The target is a lipocalin from the tick genus Rhipicephalus. The site lies mostly on its β-strands, where Y76, Y78, L87, L111 and Y138 provide aromatic and aliphatic surface, bordered by arginines such as R54, R82, R83 and R107.

Target sequence: MHVRVSLAILILFCTHYTSPMQCFPKRRPIIYSIIQFVSTRQRVWTYKISQGGRLRCQYNTMRAITPQQMVYNRTYLYAGHRRSISLLGLFDAQHRNRMYVRTDDLRRTLLGMETLLYEATNTSCGVVKTESIDGTTYYELRVRNDSIARMPERSCESHFKCFARRGTVVYGRDCQDVLRRRK

Starting binder, a 69-residue minibinder: MRFLTDEIKELLRRVFGKDFSTMDEYVDYFYEEVGDSGDPDDDVDRNDPDFSVLAYLISRYILTHPPEE

This is the structural model for those sequences.
């Protein structure tokens, strides 16, 4: 997008100075540890998704973790219905940033794969690529519960934009209360 | 990936015992009638290993597909 007047110098600065931020360093790419990212007792919220779907207030809760796998719940709100899915994450020994998602049952049926593409230095947020067995691929900006009340770290937002042309915010303050059960 | 839709529909028909014409009908049935685990009045076997697969896939479908309008 170009603007051509004297004020275009300012906008030209935006388009000219902003060679797009390099979405990955060329010299030493960082391979983030998905084990480290998911190893928390906090709810890890999906703040933003690269798709414009119909669910809100999604979060993961780790129940157990070993160096090889994690058992966790994924909870979300859809059309007033609160649902929770029990999942098994198997960590990829050859790619420290990858986890295979499987059913949490005896069959351990493959459902997809998650790749941690970026994690903020303060560990408050990260960008995750999800590939589902139905062939869909999408990106999530995930935020730890203790950091979700503020805007995500700018570094997480910037990295999300490197992978996703659009993002839908699927978290709001109401998510803290709407998903609570009284039992 | 379109061919997976037919396989998914077959799985939906077997596990839910319904033969709907559209994916949105299966989504509506899942959320409105099947309910959370522990509803004793429907015929859906939640211990069927394929139920967990369907629950996951339905959740990803609603995430990636806006309503038909």
């Amino acid at each position: 997008m170009h603007v051509r007047v004297s004020l275009a110098i300012l906008i030209l600065f935006c388009t000219h100075y902003t060679s797009p931020m390099q979405c990955f360093p060329k010299r030493r790419p960082i391979i983030y540890s998905i084990i480290q990212f998911v190893s928390t007792r906090q709810r890890v919220w999906t703040y933003k998704i690269s798709q414009g779907g119909r669910l809100r207030c999604q979060y993961n809760t780790m129940r157990a973790i070993t160096p090889q796998q994690m058992v966790y719940n994924r909870t979300y709100l859809y059309a007033g219905h609160r649902r929770s899915i029990s999942l098994l994450g198997l960590f990829d020994a050859q790619h420290r940033n990858r986890m295979y998602v499987r059913t949490d049952d005896l069959r351990r049926t493959l459902l997809g794969m998650e790749t941690l593409l970026y994690e903020a230095t303060n560990t408050s947020c990260g960008v995750v690529k999800t590939e589902s067995i139905d062939g869909t691929t999408y990106y999530e900006l995930r935020v730890r519960n203790d950091s979700i009340a503020r805007m995500p770290e700018r570094s997480c937002e910037s990295h999300f934009k490197c992978f996703a042309r659009r993002g839908t915010v699927v978290y709001g303050r109401d998510c803290q209360d709407v998903l609570r059960r009284r039992k | 990936m379109r061919f997976l839709t037919d396989e998914i529909k077959e799985l939906l028909r077997r596990v839910f015992g319904k033969d709907f014409s559209t994916m949105d009908e299966y989504v509506d049935y899942f959320y409105e009638e099947v309910g959370d685990s522990g509803d004793p009045d429907d015929d859906v076997d939640r211990n069927d290993p394929d139920f967990s697969v369907l629950a996951y896939l339905i959740s990803r479908y609603i995430l990636t597909h806006p309503p038909e309008e």

The binder initially lays its third helix across the strands, with its second helix next to target Y78. All structures and binding effects here are computed predictions rather than measurements. Every mutation is made on the binder, starting from the best design so far, the incumbent.

## Trial 1: positions 31 and 36

Here Y to K at position 31 and D to T at position 36 lower predicted binding. Y31, in helix 2, hydrogen-bonds to target Y76 and nestles among Y76, Y78, H81 and R83, while loop residue D36 forms a salt bridge with R83. Neither replacement keeps a lasting contact, and the binder shifts. Lysine is probably a poor substitute for a ring beside an arginine, although the two mutations cannot be separated.

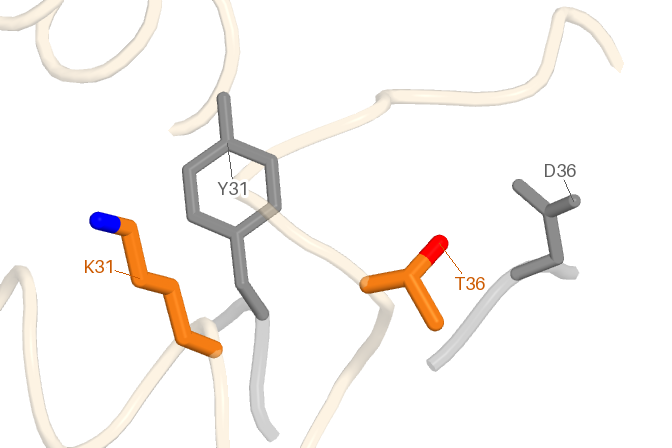
Y to K at position 31 and D to T at position 36, with the old binder overlaid on the new pose, old side chains gray and new ones orange; target residues, blue in close-ups, are too distant to appear. Throughout, dashed lines are the polar contacts of just the one model drawn; only those that persist from model to model count as bonds in the text.

## Trial 2: positions 27, 53 and 62

With the incumbent as the baseline, V to T at position 27, V to L at position 53 and I to L at position 62 sharply lower predicted affinity. Originally V27 touches target Y78, V53 meets T109 and L111, and I62 rests against R54, L55 and Y78. The variant cannot be placed reliably. Adding a hydroxyl or changing the branching may spoil these hydrophobic fits.

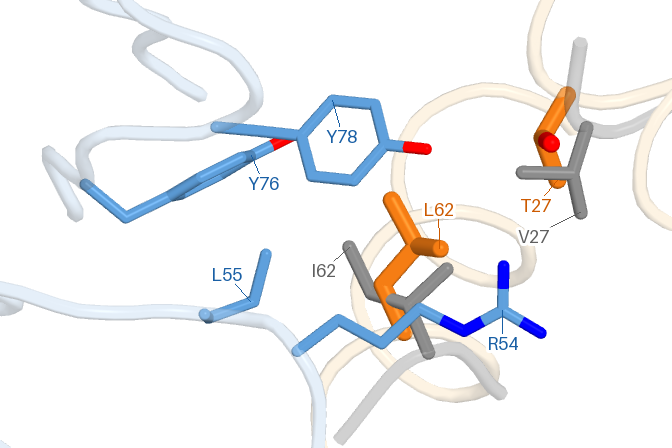
I to L at position 62 and V to T at position 27, with target R54, L55, Y76 and Y78.

## Trial 3: positions 53 and 62

V to Q at position 53 and I to F at position 62: predicted binding is far down against the incumbent. Again no dependable pose emerges. Glutamine would bring a polar amide toward target L111, and phenylalanine might crowd L55 and Y78. Both positions changed in trial 2 as well, so either could be the sensitive one.

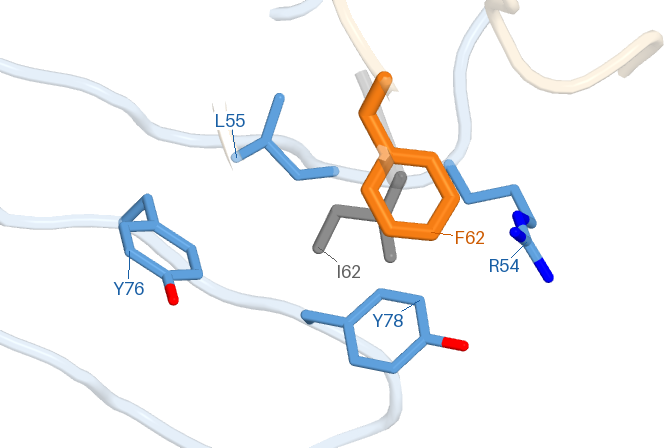
I to F at position 62, overlaid on the earlier pose, with target R54, L55, Y76 and Y78.

## Trial 4: positions 36, 49 and 65

Here D to P at position 36, P to I at position 49 and H to N at position 65 greatly weaken predicted binding. The original residues contact target R83, R107 and R54, respectively. The variant's placement is too uncertain to say what replaces those contacts. Adding one proline and removing another could disturb the backbone leading into helix 3.

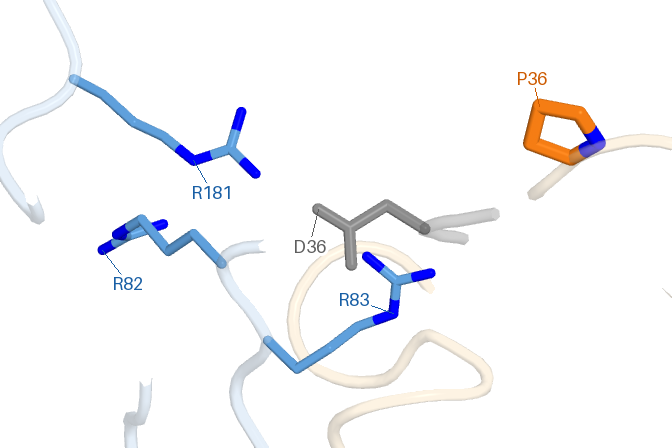
D to P at position 36, overlaid on the earlier pose, with target R82, R83 and R181.

## Trial 5: positions 49 and 60

Relative to the incumbent, P to N at position 49 and R to E at position 60 raise predicted affinity. Both sit in helix 3. P49 simply leans on target R107, whereas N49 adds hydrogen bonds to T103, D105 and T109. R60 hydrogen-bonds to target Q58 and Y138 but lies near the like-charged R74. E60 bonds to S132 and Y138 and plausibly relieves that repulsion.

The pose shifts, costing the salt bridges from binder D36 and D50. Both mutations carry forward.

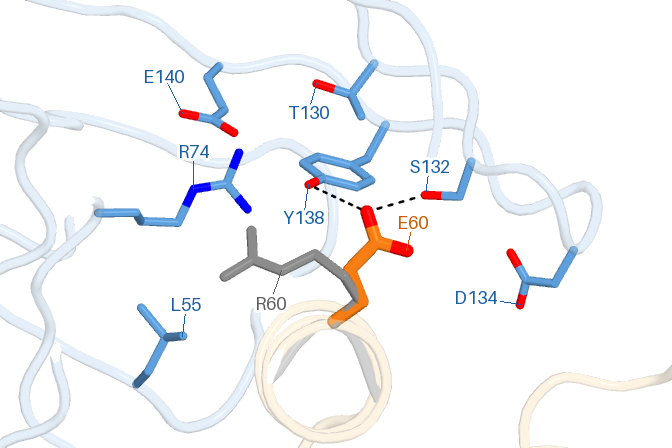
R to E at position 60, with target L55, R74, T130, S132, D134, Y138 and E140.

## Trial 6: positions 52, 62 and 65

S to K at position 52, I to V at position 62 and H to L at position 65: predicted binding is up on the incumbent. K52 keeps serine's contact with target T103 and reaches further, to the D104 backbone and a salt bridge with D105. V62 retains target L55 and Y78 but gives up Y76 and a backbone bond to R54.

In the tail, H65 already hydrogen-bonds to R54. L65 lies against that residue and pairs backbone to backbone with both G53 and R54. The pose moves again, so the gain cannot be assigned to one mutation. All three are kept.

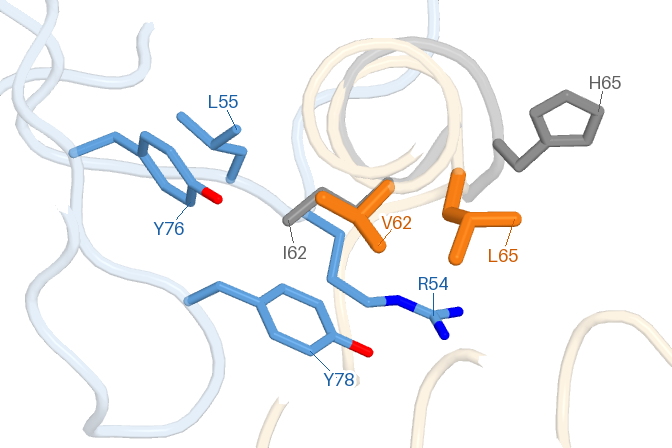
I to V at position 62 and H to L at position 65, with target R54, L55, Y76 and Y78.

## Trial 7: positions 63, 65 and 67

Here L to V at position 63, L to V at position 65 and P to V at position 67 reduce predicted binding. V63 keeps leucine's partners, including target I49, L55 and Y138, though it may fill the space less well. V65 loses its hold on target R54, as do binder P66 and E68. V67 sits closer to target G52 through R54 than proline did, apparently without making up the loss.

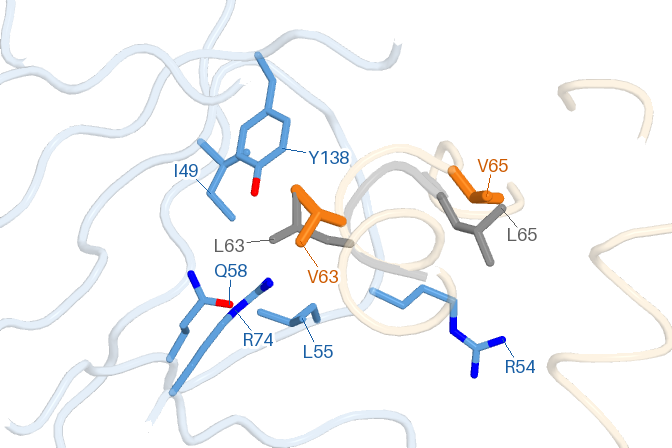
L to V at positions 63 and 65, with target I49, R54, L55, Q58, R74 and Y138.

## Trial 8: positions 38 and 49

Against the incumbent, G to D at position 38 and N to P at position 49 leave predicted affinity about level. Loop position 38 makes no stable contact either way. Proline gives up the asparagine's hydrogen bonds, and binder K52 loses its salt bridge, but D50 regains one with target R107. The trade may roughly balance, and the incumbent stays.

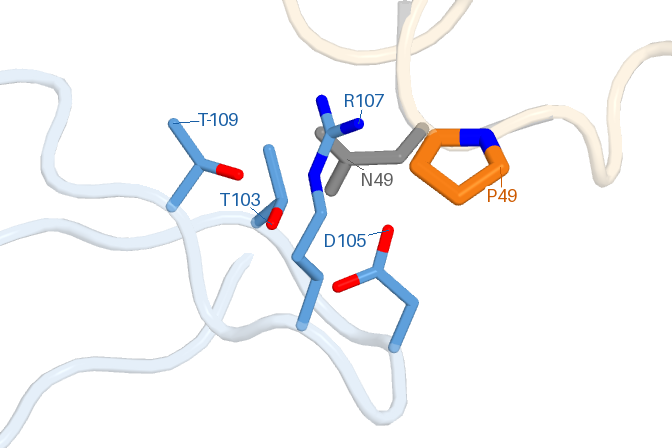
N to P at position 49, with target T103, D105, R107 and T109.

## Trial 9: positions 3, 4 and 38

F to K at position 3, L to K at position 4 and G to D at position 38: predicted binding is up on the incumbent. None of the old residues holds the target steadily at this stage. Now K3 grazes target D134, while K4 rests against it and makes a hydrogen bond involving the backbone. D38 forms salt bridges with target R82 and R182.

Charge matching at the edges is a reasonable explanation, although D38 found no partner in trial 8 and so seems to depend on context. The gain comes despite lost salt bridges from binder K52 to D105 and E60 to R74. All three mutations join the incumbent.

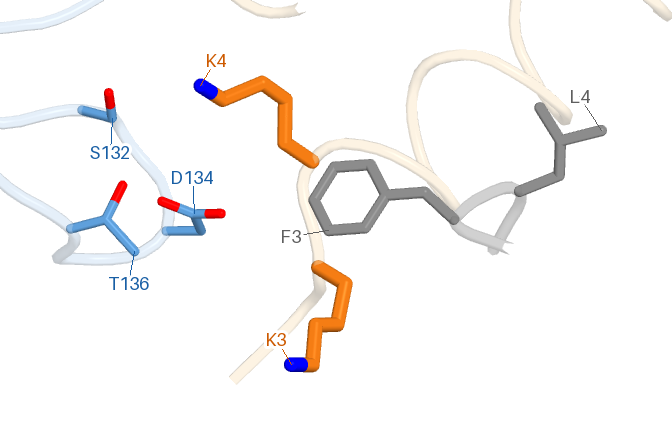
L to K at position 4 and F to K at position 3, with the old binder overlaid on the new pose, beside target S132, D134 and T136.

## Trial 10: positions 37 and 49

Here S to D at position 37 and N to P at position 49 hold predicted binding roughly steady. Either residue at 37 only brushes target S84. Proline again exchanges the hydrogen bonds at 49 for a salt bridge between binder D50 and target R107. Neither mutation is kept.

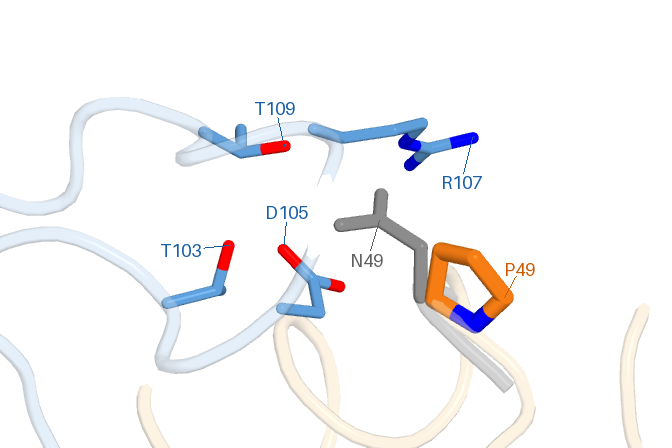
N to P at position 49, with target T103, D105, R107 and T109.

## Trial 11: positions 7, 37 and 49

E to R at position 7, S to D at position 37 and N to P at position 49 keep predicted affinity near the incumbent's baseline. R7, in helix 1, reaches target I133, where glutamate had no regular partner. D37 now hydrogen-bonds to the backbone of target R82 and S84, and position 49 makes the same trade as before. The added contacts bring no clear benefit, and the incumbent stands.

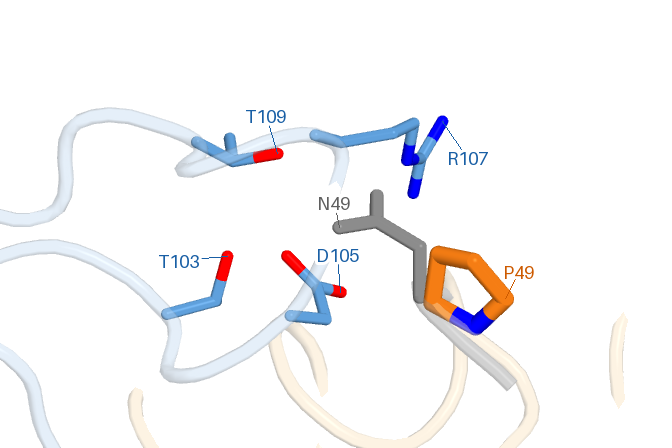
N to P at position 49, with target T103, D105, R107 and T109.

## Trial 12: positions 7, 49 and 65

E to R at position 7, N to P at position 49 and L to T at position 65: predicted binding is about flat against the incumbent, which stays. This time R7 finds no partner, while P49 behaves as before. T65 loses leucine's packing against target R54 but hydrogen-bonds to G52 and R54, and binder D24 and V62 also engage R54. That compensation may explain why this tail rearrangement is tolerated.

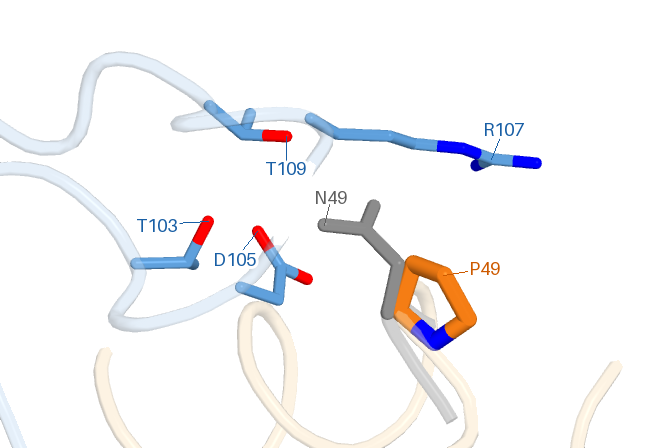
N to P at position 49, with target T103, D105, R107 and T109.

## Trial 13: positions 31, 60 and 67

Here Y to F at position 31, E to P at position 60 and P to Y at position 67 cut predicted binding severely, leaving no trustworthy pose. F31 lacks the hydroxyl available for bonding to target Y76. P60 removes the side chain that bonds to target S132 and Y138 and probably distorts helix 3. P67 had only marginal contacts, but any of the three could contribute.

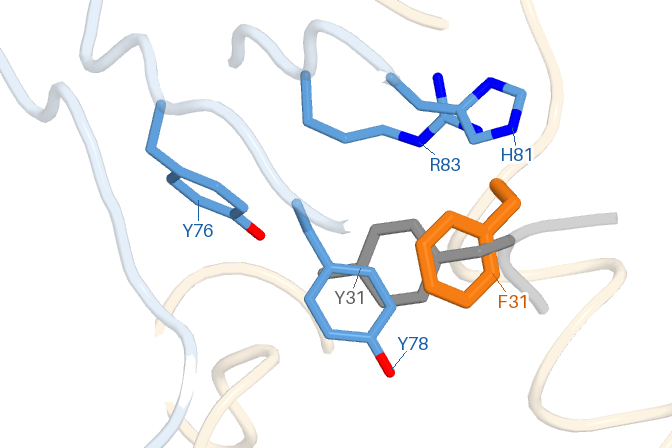
Y to F at position 31, with target Y76, Y78, H81 and R83.

## Trial 14: positions 52 and 66

Compared with the incumbent, K to W at position 52 and P to L at position 66 lower predicted affinity by a wide margin. K52 sits by target T103, D104 and D105, and P66's backbone bonds to R54. The variant has no convincing placement. A bulky, neutral indole may suit that acidic loop poorly, and losing proline may loosen the tail.

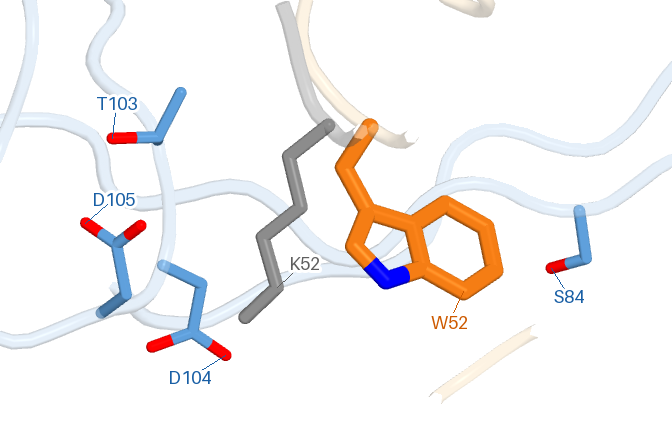
K to W at position 52, overlaid on the earlier pose, with target S84, T103, D104 and D105.

## Trial 15: positions 36 and 42

D to S at position 36 and D to K at position 42: predicted binding is essentially level with the incumbent, which is retained. S36 touches target H81 in place of the R82 contact and R83 salt bridge, while binder G35 and S37 pick up backbone bonds nearby. Position 42 stays out of contact. The salt bridge therefore looks replaceable, which points tentatively to Y31 as the larger loss in trial 1.

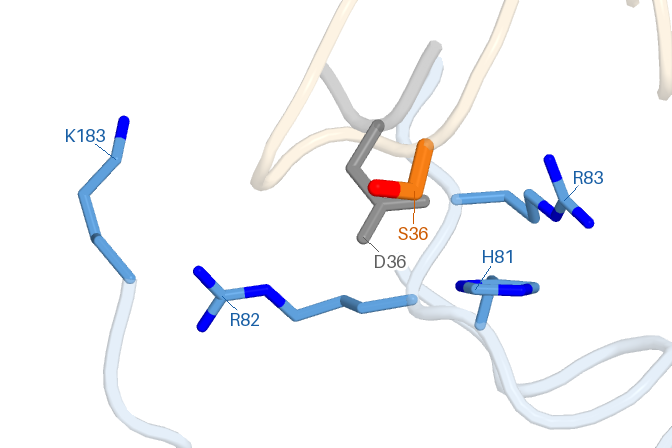
D to S at position 36, with target H81, R82, R83 and K183.

## Trial 16: positions 31, 37 and 55

Here Y to L at position 31, S to R at position 37 and A to V at position 55 lower predicted binding greatly. L31 reaches only target Y78, giving up Y76, H81 and R83. R37 finds no partner on this positively charged edge. V55 fits against target R83 and I85, where alanine only skimmed I85, but that apparently cannot offset the losses.

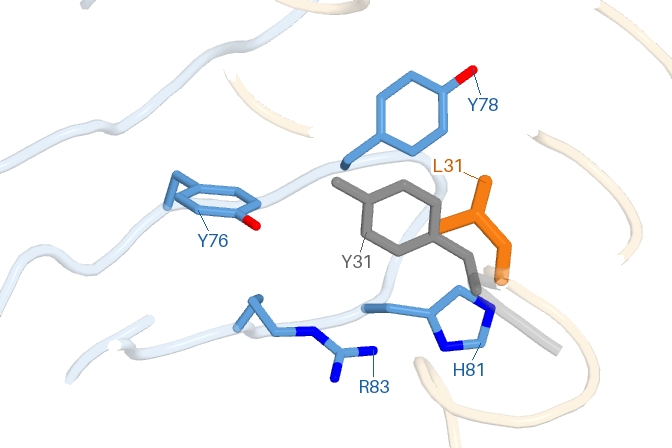
Y to L at position 31, with target Y76, Y78, H81 and R83.

## What this target wants

The best design is the trial 9 incumbent, which includes the mutations from trials 5 and 6. It has a confidently modelled interface and far better predicted binding than the start.

Final binder: MRKKTDEIKELLRRVFGKDFSTMDEYVDYFYEEVGDSDDPDDDVDRNDNDFKVLAYLISEYVLTLPPEE

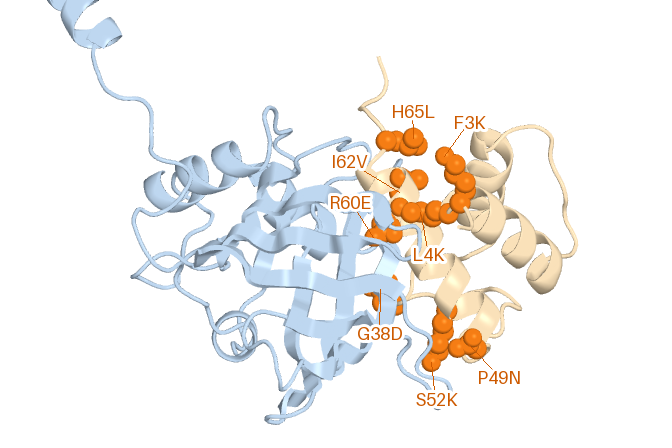
The whole final complex, with the target pale blue, the binder pale orange and side chains that differ from the start as orange spheres.

The predictions favor a hydrophobic face on binder helix 3: V53 and Y56 over target L111, a compact β-branched residue at 62 against L55 and Y78, and L63 against I49 and Y138. From helix 2, they favor tyrosine at 31, offering both a ring and a hydrogen bond to target Y76. Every variant replacing it fares worse, though each also carries other mutations.

Around that core, the favored charges complement the target: glutamate at 60 near R74, lysine at 52 by D104 and D105, lysines at 3 and 4 near D134, and aspartate at 38 facing R82 and R182. The tail around 65 should keep its backbone bonds to the target's G52 to R54 loop. Position 49 accepts asparagine or proline, and 36 and 37 allow small polar or acidic residues.

On the same predicted evidence, avoid larger residues at 53, leucine or phenylalanine at 62, tryptophan at 52, proline in the middle of helix 3, and positive charges aimed at the target's arginines.